# Fitting an antibody to a homeodomain-like protein from Blyttiomyces helicus

A surface that mixes aromatic, aliphatic and charged side chains poses a chemical problem: a binder must cover the oily groups without stranding the polar ones away from water. The largely helical site on this homeodomain-like protein from Blyttiomyces helicus was such a surface, and the binder was an antibody Fv.

Target sequence: MAIPEDTPLYDVLAPAEVQTCSALRIQPELYLHIKERVLSEVPKSRFKKVDTKKWFRIDVNKVGVLYDWFRFLGWIPSDDEWTLP

Starting design: VH: EVQLLESGGGLVQPGGSLRLSCAASGITIDEIKAIYWVRQAPGKGLEWIGSILNFLGPTTYYADSAKGRFTISRDNSKNTLYLQMNSLRAEDTAVYYCARGRNDDGTIGALWGQGTLVTVSS VL: DIQMTQSPSSLSASVGDRVTITCQASESVLLRFLAWYQQKPGKAPKLLIYRASTLQSGVPSRFSGSGSGTDFTLTISSLQPEDFATYYCQQNYDPTSLPLTFGGGTKVEIK

All structures were computer models, and effects on binding were predicted from them rather than measured. Binder residues are labelled HC (heavy chain) or LC (light chain) and numbered sequentially along each chain; unlabelled residues belong to the target.

Initially, the heavy chain's binding loops (CDRs) covered Phe72, Trp69 and their neighbours, while the light chain met Leu73, Gly74, Trp75 and Glu81. Each set of swaps was made on the best design so far, called the working design.

## HC Asn54 to Pro; LC Val29 to Leu, Arg32 to Lys

The predicted verdict on this design was impaired binding, and it was dropped. LC Arg32 in CDR-L1 had hydrogen-bonded to the Gly74 backbone, while the other two positions had no stable contact. Lysine offers fewer hydrogen-bonding geometries, and proline could have constrained CDR-H2, but the variant could not be placed reliably enough to check either idea.

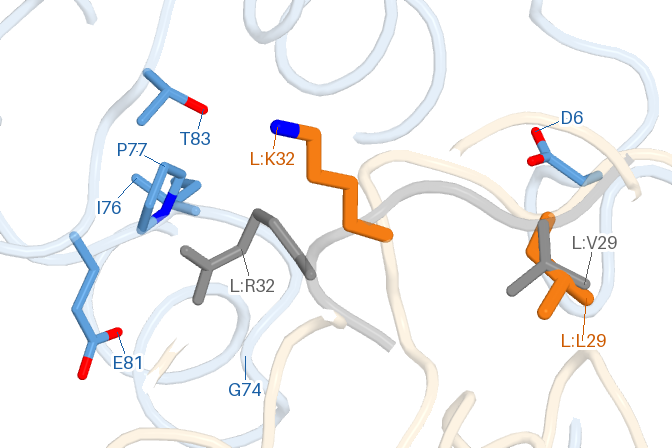
LC Arg32 to Lys and Val29 to Leu on the earlier pose, with old side chains gray, new ones orange, and target residues, including Gly74, Pro77 and Glu81, blue. Only one of the repeated predictions is pictured each time, with dashes for its possible hydrogen bonds; some don't hold up in repeat predictions, and the text doesn't count them.

## HC Lys33 to Tyr, Thr59 to Ser; LC Val29 to Ile, Asp94 to Glu

When introduced together, these swaps weakened predicted binding, so the starting design stayed. HC Lys33 had rested against Phe72, HC Thr59 had met Gln19, and LC Asp94 had hydrogen-bonded to Trp75. No dependable pose emerged. Even conservative swaps alter shape: serine lacks threonine's methyl group, and the longer glutamate may have overshot its partner.

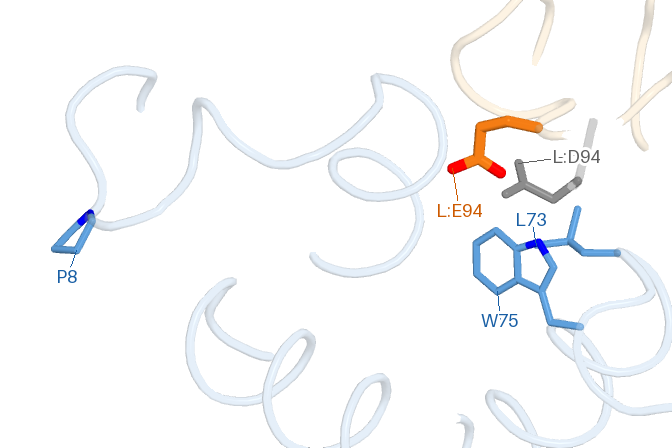
LC Asp94 to Glu, with target Pro8, Leu73 and Trp75.

## HC Thr107 to Ile; LC Leu31 to Tyr, Asn92 to Gln

Computed binding improved with this trio, which gave the new working design. The positions, in CDR-H3, CDR-L1 and CDR-L3 respectively, made no persistent target contact before or after. The antibody shifted, and HC Leu56 lost its packing against Ala23. The contacts did not explain the gain.

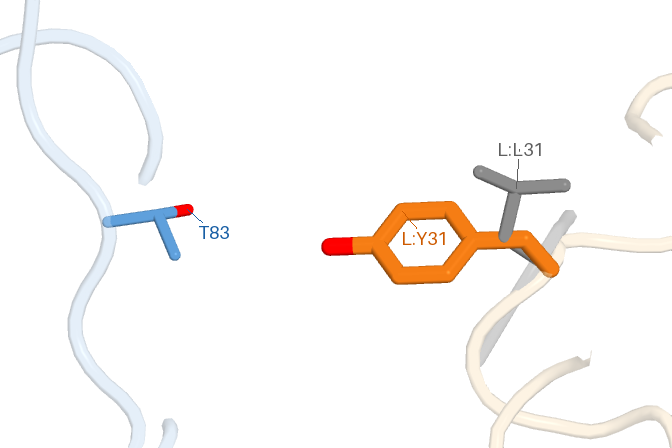
LC Leu31 to Tyr near target Thr83, with the old binder laid onto the new pose.

## HC Phe55 to Met, Asp105 to Ser

This design was predicted to be a poorer binder and was set aside. HC Phe55 in CDR-H2 had lain against Val65, Asp68, Trp69 and Phe72, while HC Asp105 had sat near the like-charged Glu81. The new arrangement was uncertain, but trading a flat ring for a flexible chain may have cost more than any relief from repulsion repaid.

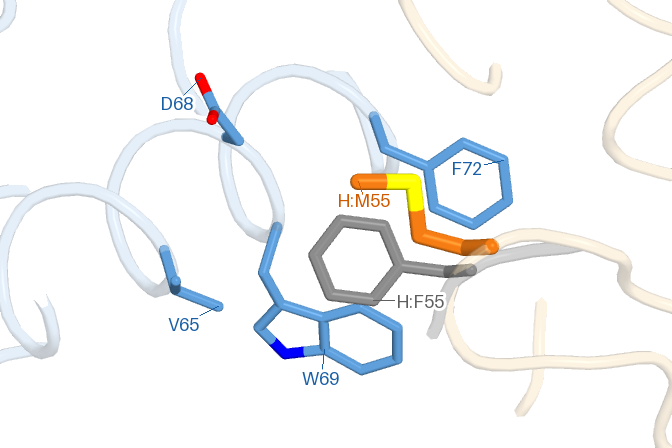
HC Phe55 to Met, with target Val65, Asp68, Trp69 and Phe72.

## HC Lys33 to Gly; LC Tyr93 to Lys, Thr96 to Phe, Ser97 to Ile

Introducing these swaps greatly impaired predicted binding, and none was kept. Glycine removed the CDR-H1 side chain that had covered Phe72. In CDR-L3, LC Thr96 had fitted against Ala16, with LC Tyr93 grazing Trp75 and LC Ser97 grazing Ala14 and Pro15. Lost packing and added bulk were both plausible causes, though the variant had no trustworthy pose.

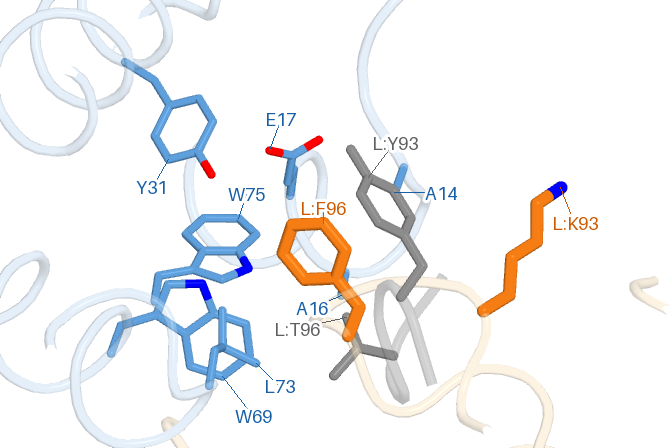
LC Thr96 to Phe and Tyr93 to Lys, with target residues including Ala16, Leu73 and Trp75.

## HC Phe55 to His, Leu56 to Glu, Asp105 to Tyr; LC Tyr93 to Trp

The computed binding verdict was much worse, and the working design stood. HC Phe55 had occupied the patch around Trp69 and Phe72, with HC Leu56 brushing Ala23 and Leu24. Polar replacements probably suited these oily surfaces poorly. The new contacts were unresolved, however, and the larger side chains at HC 105, formerly near Glu81, and LC 93, formerly near Trp75, may have contributed.

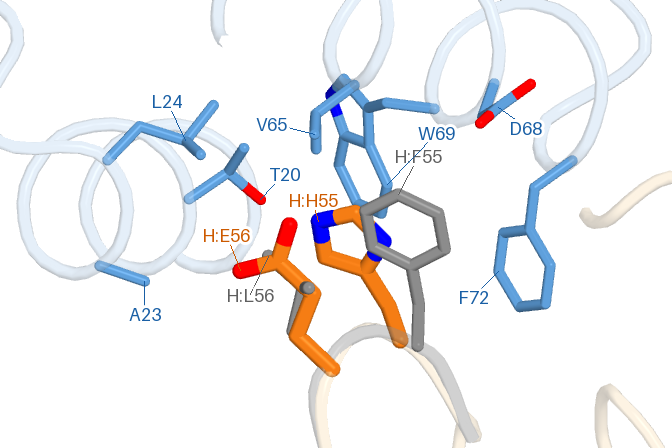
HC Phe55 to His and Leu56 to Glu on the earlier pose, with target residues including Ala23, Leu24, Trp69 and Phe72.

## HC Arg102 to Asn; LC Arg32 to His

The prediction for this design was an equivalent binder, and it was not adopted. HC Arg102 in CDR-H3 had formed a salt bridge with Glu81, and LC Arg32 had just reached Pro77. Neither replacement held a contact. The bridge apparently added little, as can happen when pairing charges barely repays their loss of water.

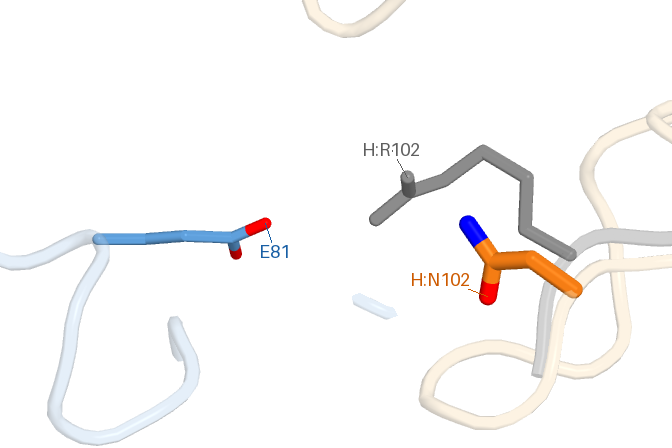
HC Arg102 to Asn, with target Glu81.

## HC Asp104 to Ser; LC Arg32 to Glu

Once introduced, this pair left predicted binding about the same and was not carried forward. Light contacts from HC Asp104 to Arg71 and from LC Arg32 to Pro77 disappeared, as did the salt bridge from LC Arg51 to Glu81. Another ion pair with Glu81 thus seemed dispensable.

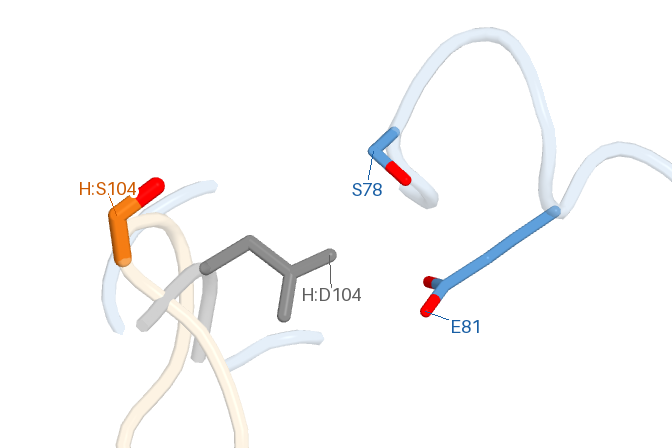
HC Asp104 to Ser, with target Ser78 and Glu81.

## HC Arg102 to Gly, Ile107 to Val, Gly109 to Ile; LC Leu98 to Gly

Modelled binding improved, and all four swaps entered the working design. In a shifted pose, HC Gly102 skimmed Phe72 where arginine had paired with Glu81, and HC Val107 gained packing against Leu73. The other two positions remained out of steady contact.

Elsewhere, HC Ala34 met Phe72, and HC Leu56 gained packing against Ala23 and a backbone hydrogen bond to Gln19. HC Phe55 lost Val65, and LC Phe33 lost Trp75. A reshaped CDR-H3 may have seated the antibody better on the nonpolar surface, but no single swap could be credited.

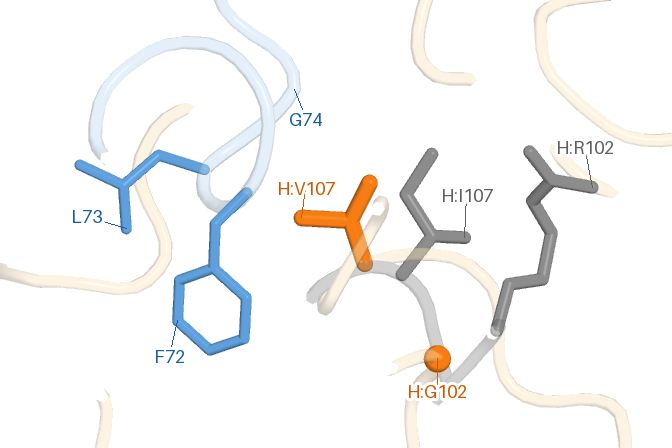
HC Arg102 to Gly and Ile107 to Val near target Phe72, Leu73 and Gly74, with the old binder laid onto the new pose.

## HC Leu53 to Lys; LC Asp94 to Tyr, Pro95 to Thr

The predicted verdict was a severely impaired binder, which was discarded. HC Leu53 had pressed against Phe72, LC Asp94 against Trp75 and LC Pro95 against Leu73. The variant's position could not be established. A charge beside Phe72, or a bulkier and less rigid CDR-L3, might have disrupted this hydrophobic cluster.

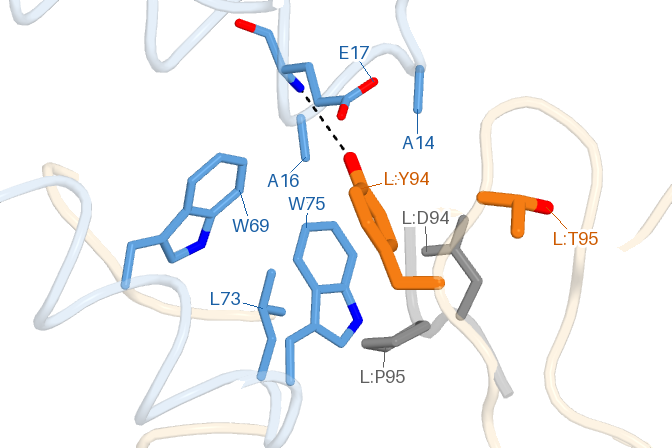
LC Asp94 to Tyr and Pro95 to Thr, with target residues including Trp69, Leu73 and Trp75.

## HC Asn103 to Tyr, Asp104 to Gly; LC Tyr93 to Gln

When made in the working design, these swaps reduced predicted binding and were rejected. Both CDR-H3 positions lost their light touch on Phe72, although HC Gly104 still grazed Arg71 and LC Gln93 still grazed Trp75. Framework residue HC Tyr61 lost its hydrogen bond and packing with Ala16, and LC Tyr31 lost packing with Trp75. These losses perhaps outweighed a new salt bridge from LC Arg51 to Asp80 and new packing of LC Thr96 against Trp75.

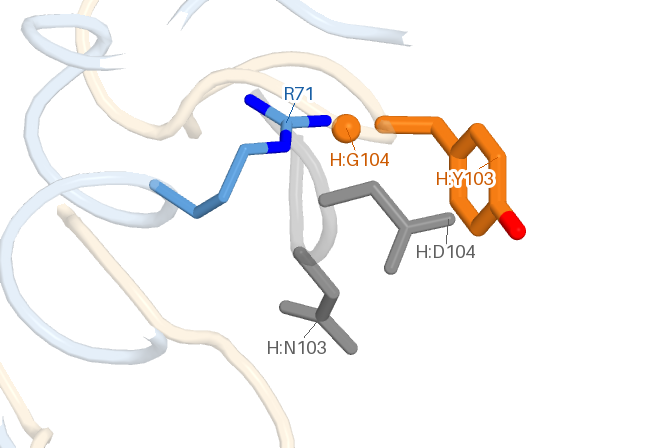
HC Asp104 to Gly and Asn103 to Tyr near target Arg71, with the old binder laid onto the new pose.

## HC Thr28 to Asp, Val107 to Ile

The computed binding verdict was an improvement, and both swaps were kept. HC 28 in CDR-H1 had no lasting contact in either form. HC Ile107 lightly touched Phe72, Leu73 and Gly74, where valine had packed against Leu73. LC Tyr31 moved from Trp75 to pack and hydrogen-bond with Glu81, which lost its bond to LC Thr54, and LC Arg32 bonded to the Gly74 backbone. The benefit may therefore have been indirect.

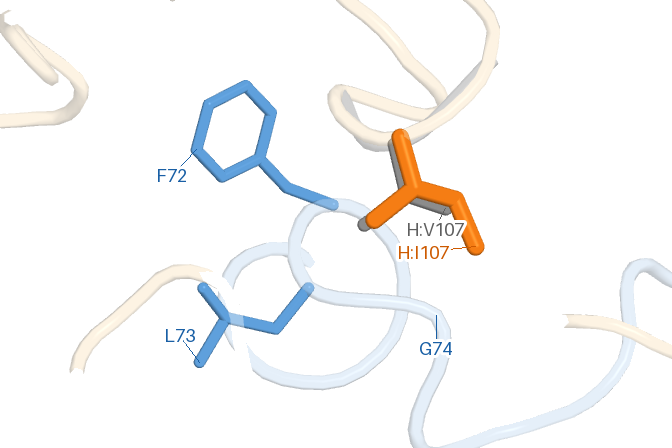
HC Val107 to Ile, with target Phe72, Leu73 and Gly74.

## HC Leu56 to Asp, Asn103 to Phe; LC Tyr31 to Gln

This design was predicted to bind far more weakly and was dropped. HC Leu56 had covered Ala23 and Leu24 while its backbone bonded to Gln19. HC Asn103 had brushed Phe72, and LC Tyr31 had held Glu81. No reliable pose resulted. An acid at HC 56 had again accompanied a large loss, suggesting a penalty for burying charge, although it was never tested alone.

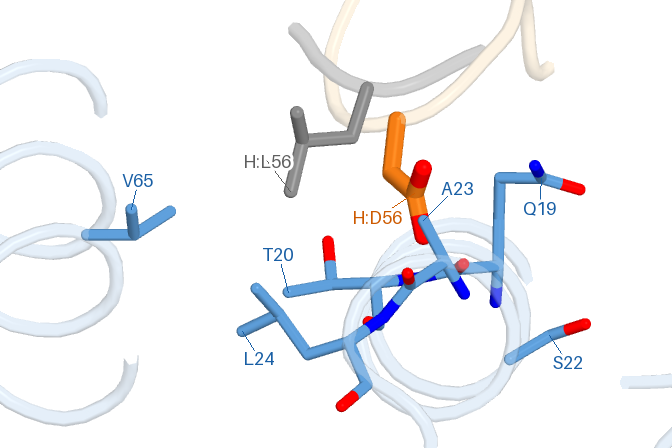
HC Leu56 to Asp on the earlier pose, with target residues including Gln19, Ala23 and Leu24.

## HC Asn103 to Tyr; LC Gln56 to Glu, Tyr93 to Gln

Introduced together, these swaps strengthened predicted binding and were carried forward. HC Tyr103 grazed Phe72 as asparagine had, LC 56 in CDR-L2 stayed out of contact, and LC 93 lost a backbone hydrogen bond to Trp75. New packing of HC Ile107 against Leu73 and LC Pro95 against Trp75 may have compensated, although HC Ala34 left Phe72.

Two of these swaps had earlier fared worse alongside HC Asp104 to Gly. That cast suspicion on the glycine, but LC Glu56 and the working design also differed.

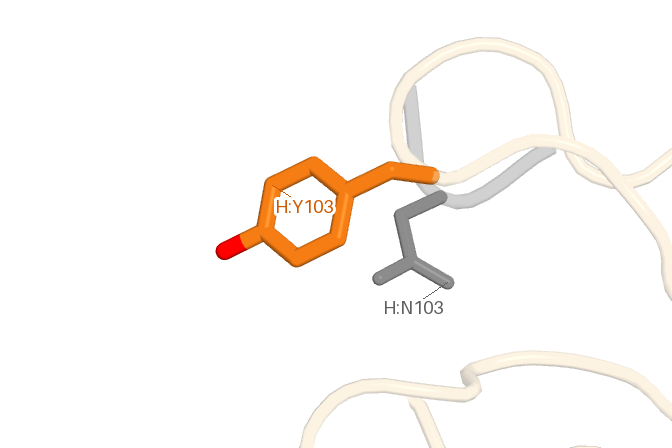
HC Asn103 to Tyr, with no target residue near enough to be drawn.

## HC Pro58 to Ser; LC Phe33 to Arg, Gly98 to Ala

Modelled binding worsened sharply, leaving the working design unchanged. LC Phe33 in CDR-L1 had covered Gly74 and Trp75, whereas arginine kept only Gly74. HC Ser58 newly brushed Gln19, and LC 98 still made no regular contact. HC Thr59 lost Gln19 and LC Tyr31 lost Glu81, although HC Phe55 regained Val65 and HC Tyr61 bonded to the Ala16 backbone. Losing aromatic packing beside Trp75 was a plausible but unisolated cause.

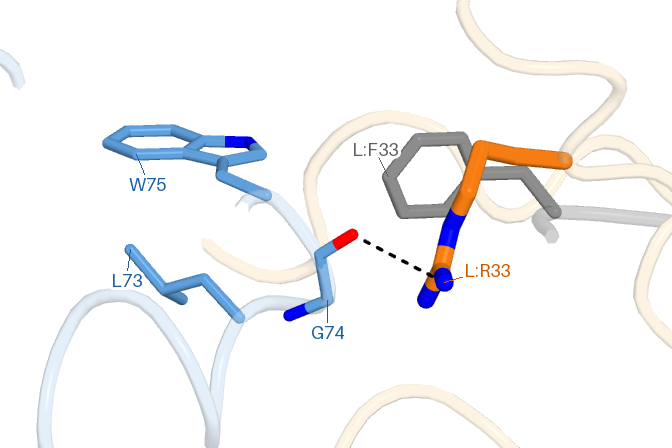
LC Phe33 to Arg, with target Leu73, Gly74 and Trp75.

## The final design and what the target asked of it

The best design, predicted to bind far better than the start through a confidently modelled interface, was: VH: EVQLLESGGGLVQPGGSLRLSCAASGIDIDEIKAIYWVRQAPGKGLEWIGSILNFLGPTTYYADSAKGRFTISRDNSKNTLYLQMNSLRAEDTAVYYCARGGYDDGIIIALWGQGTLVTVSS VL: DIQMTQSPSSLSASVGDRVTITCQASESVLYRFLAWYQQKPGKAPKLLIYRASTLESGVPSRFSGSGSGTDFTLTISSLQPEDFATYYCQQQQDPTSGPLTFGGGTKVEIK

Its new residues were HC Asp28, Gly102, Tyr103, Ile107 and Ile109, and LC Tyr31, Glu56, Gln92, Gln93 and Gly98.

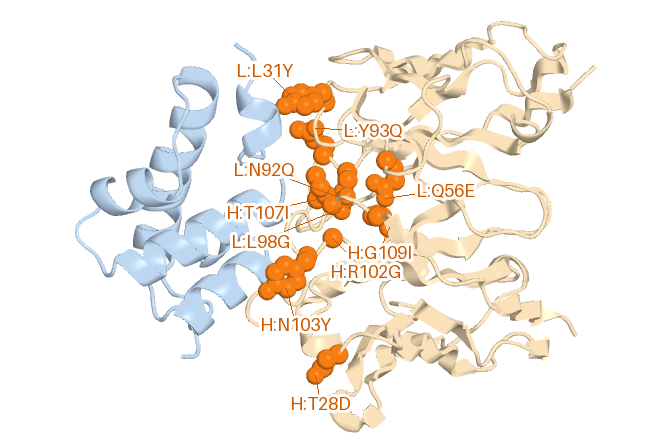
The final complex, with the target pale blue, the binder pale orange and side chains that differ from the start as orange spheres.

The predictions favored a largely nonpolar core: an aromatic HC Phe55 against Trp69 and Phe72, an aliphatic HC Leu56 against Ala23, Leu24 and Val65, and the long HC Lys33 against Phe72. They favored covering Leu73 through Trp75 with a branched HC Ile107, an aromatic LC Phe33, and compact LC Pro95 and Thr96.

Polar groups completed the interface, with LC Tyr31 and Arg51 engaging Glu81 and HC Asp105 pairing with Arg71, though individual salt bridges to Glu81 appeared expendable. Because swaps always came in groups, these preferences remained inferences. The changes to avoid, by prediction, were acids at HC 56, loss of phenylalanine at HC 55 or LC 33, and large rings at LC 94 or LC 96.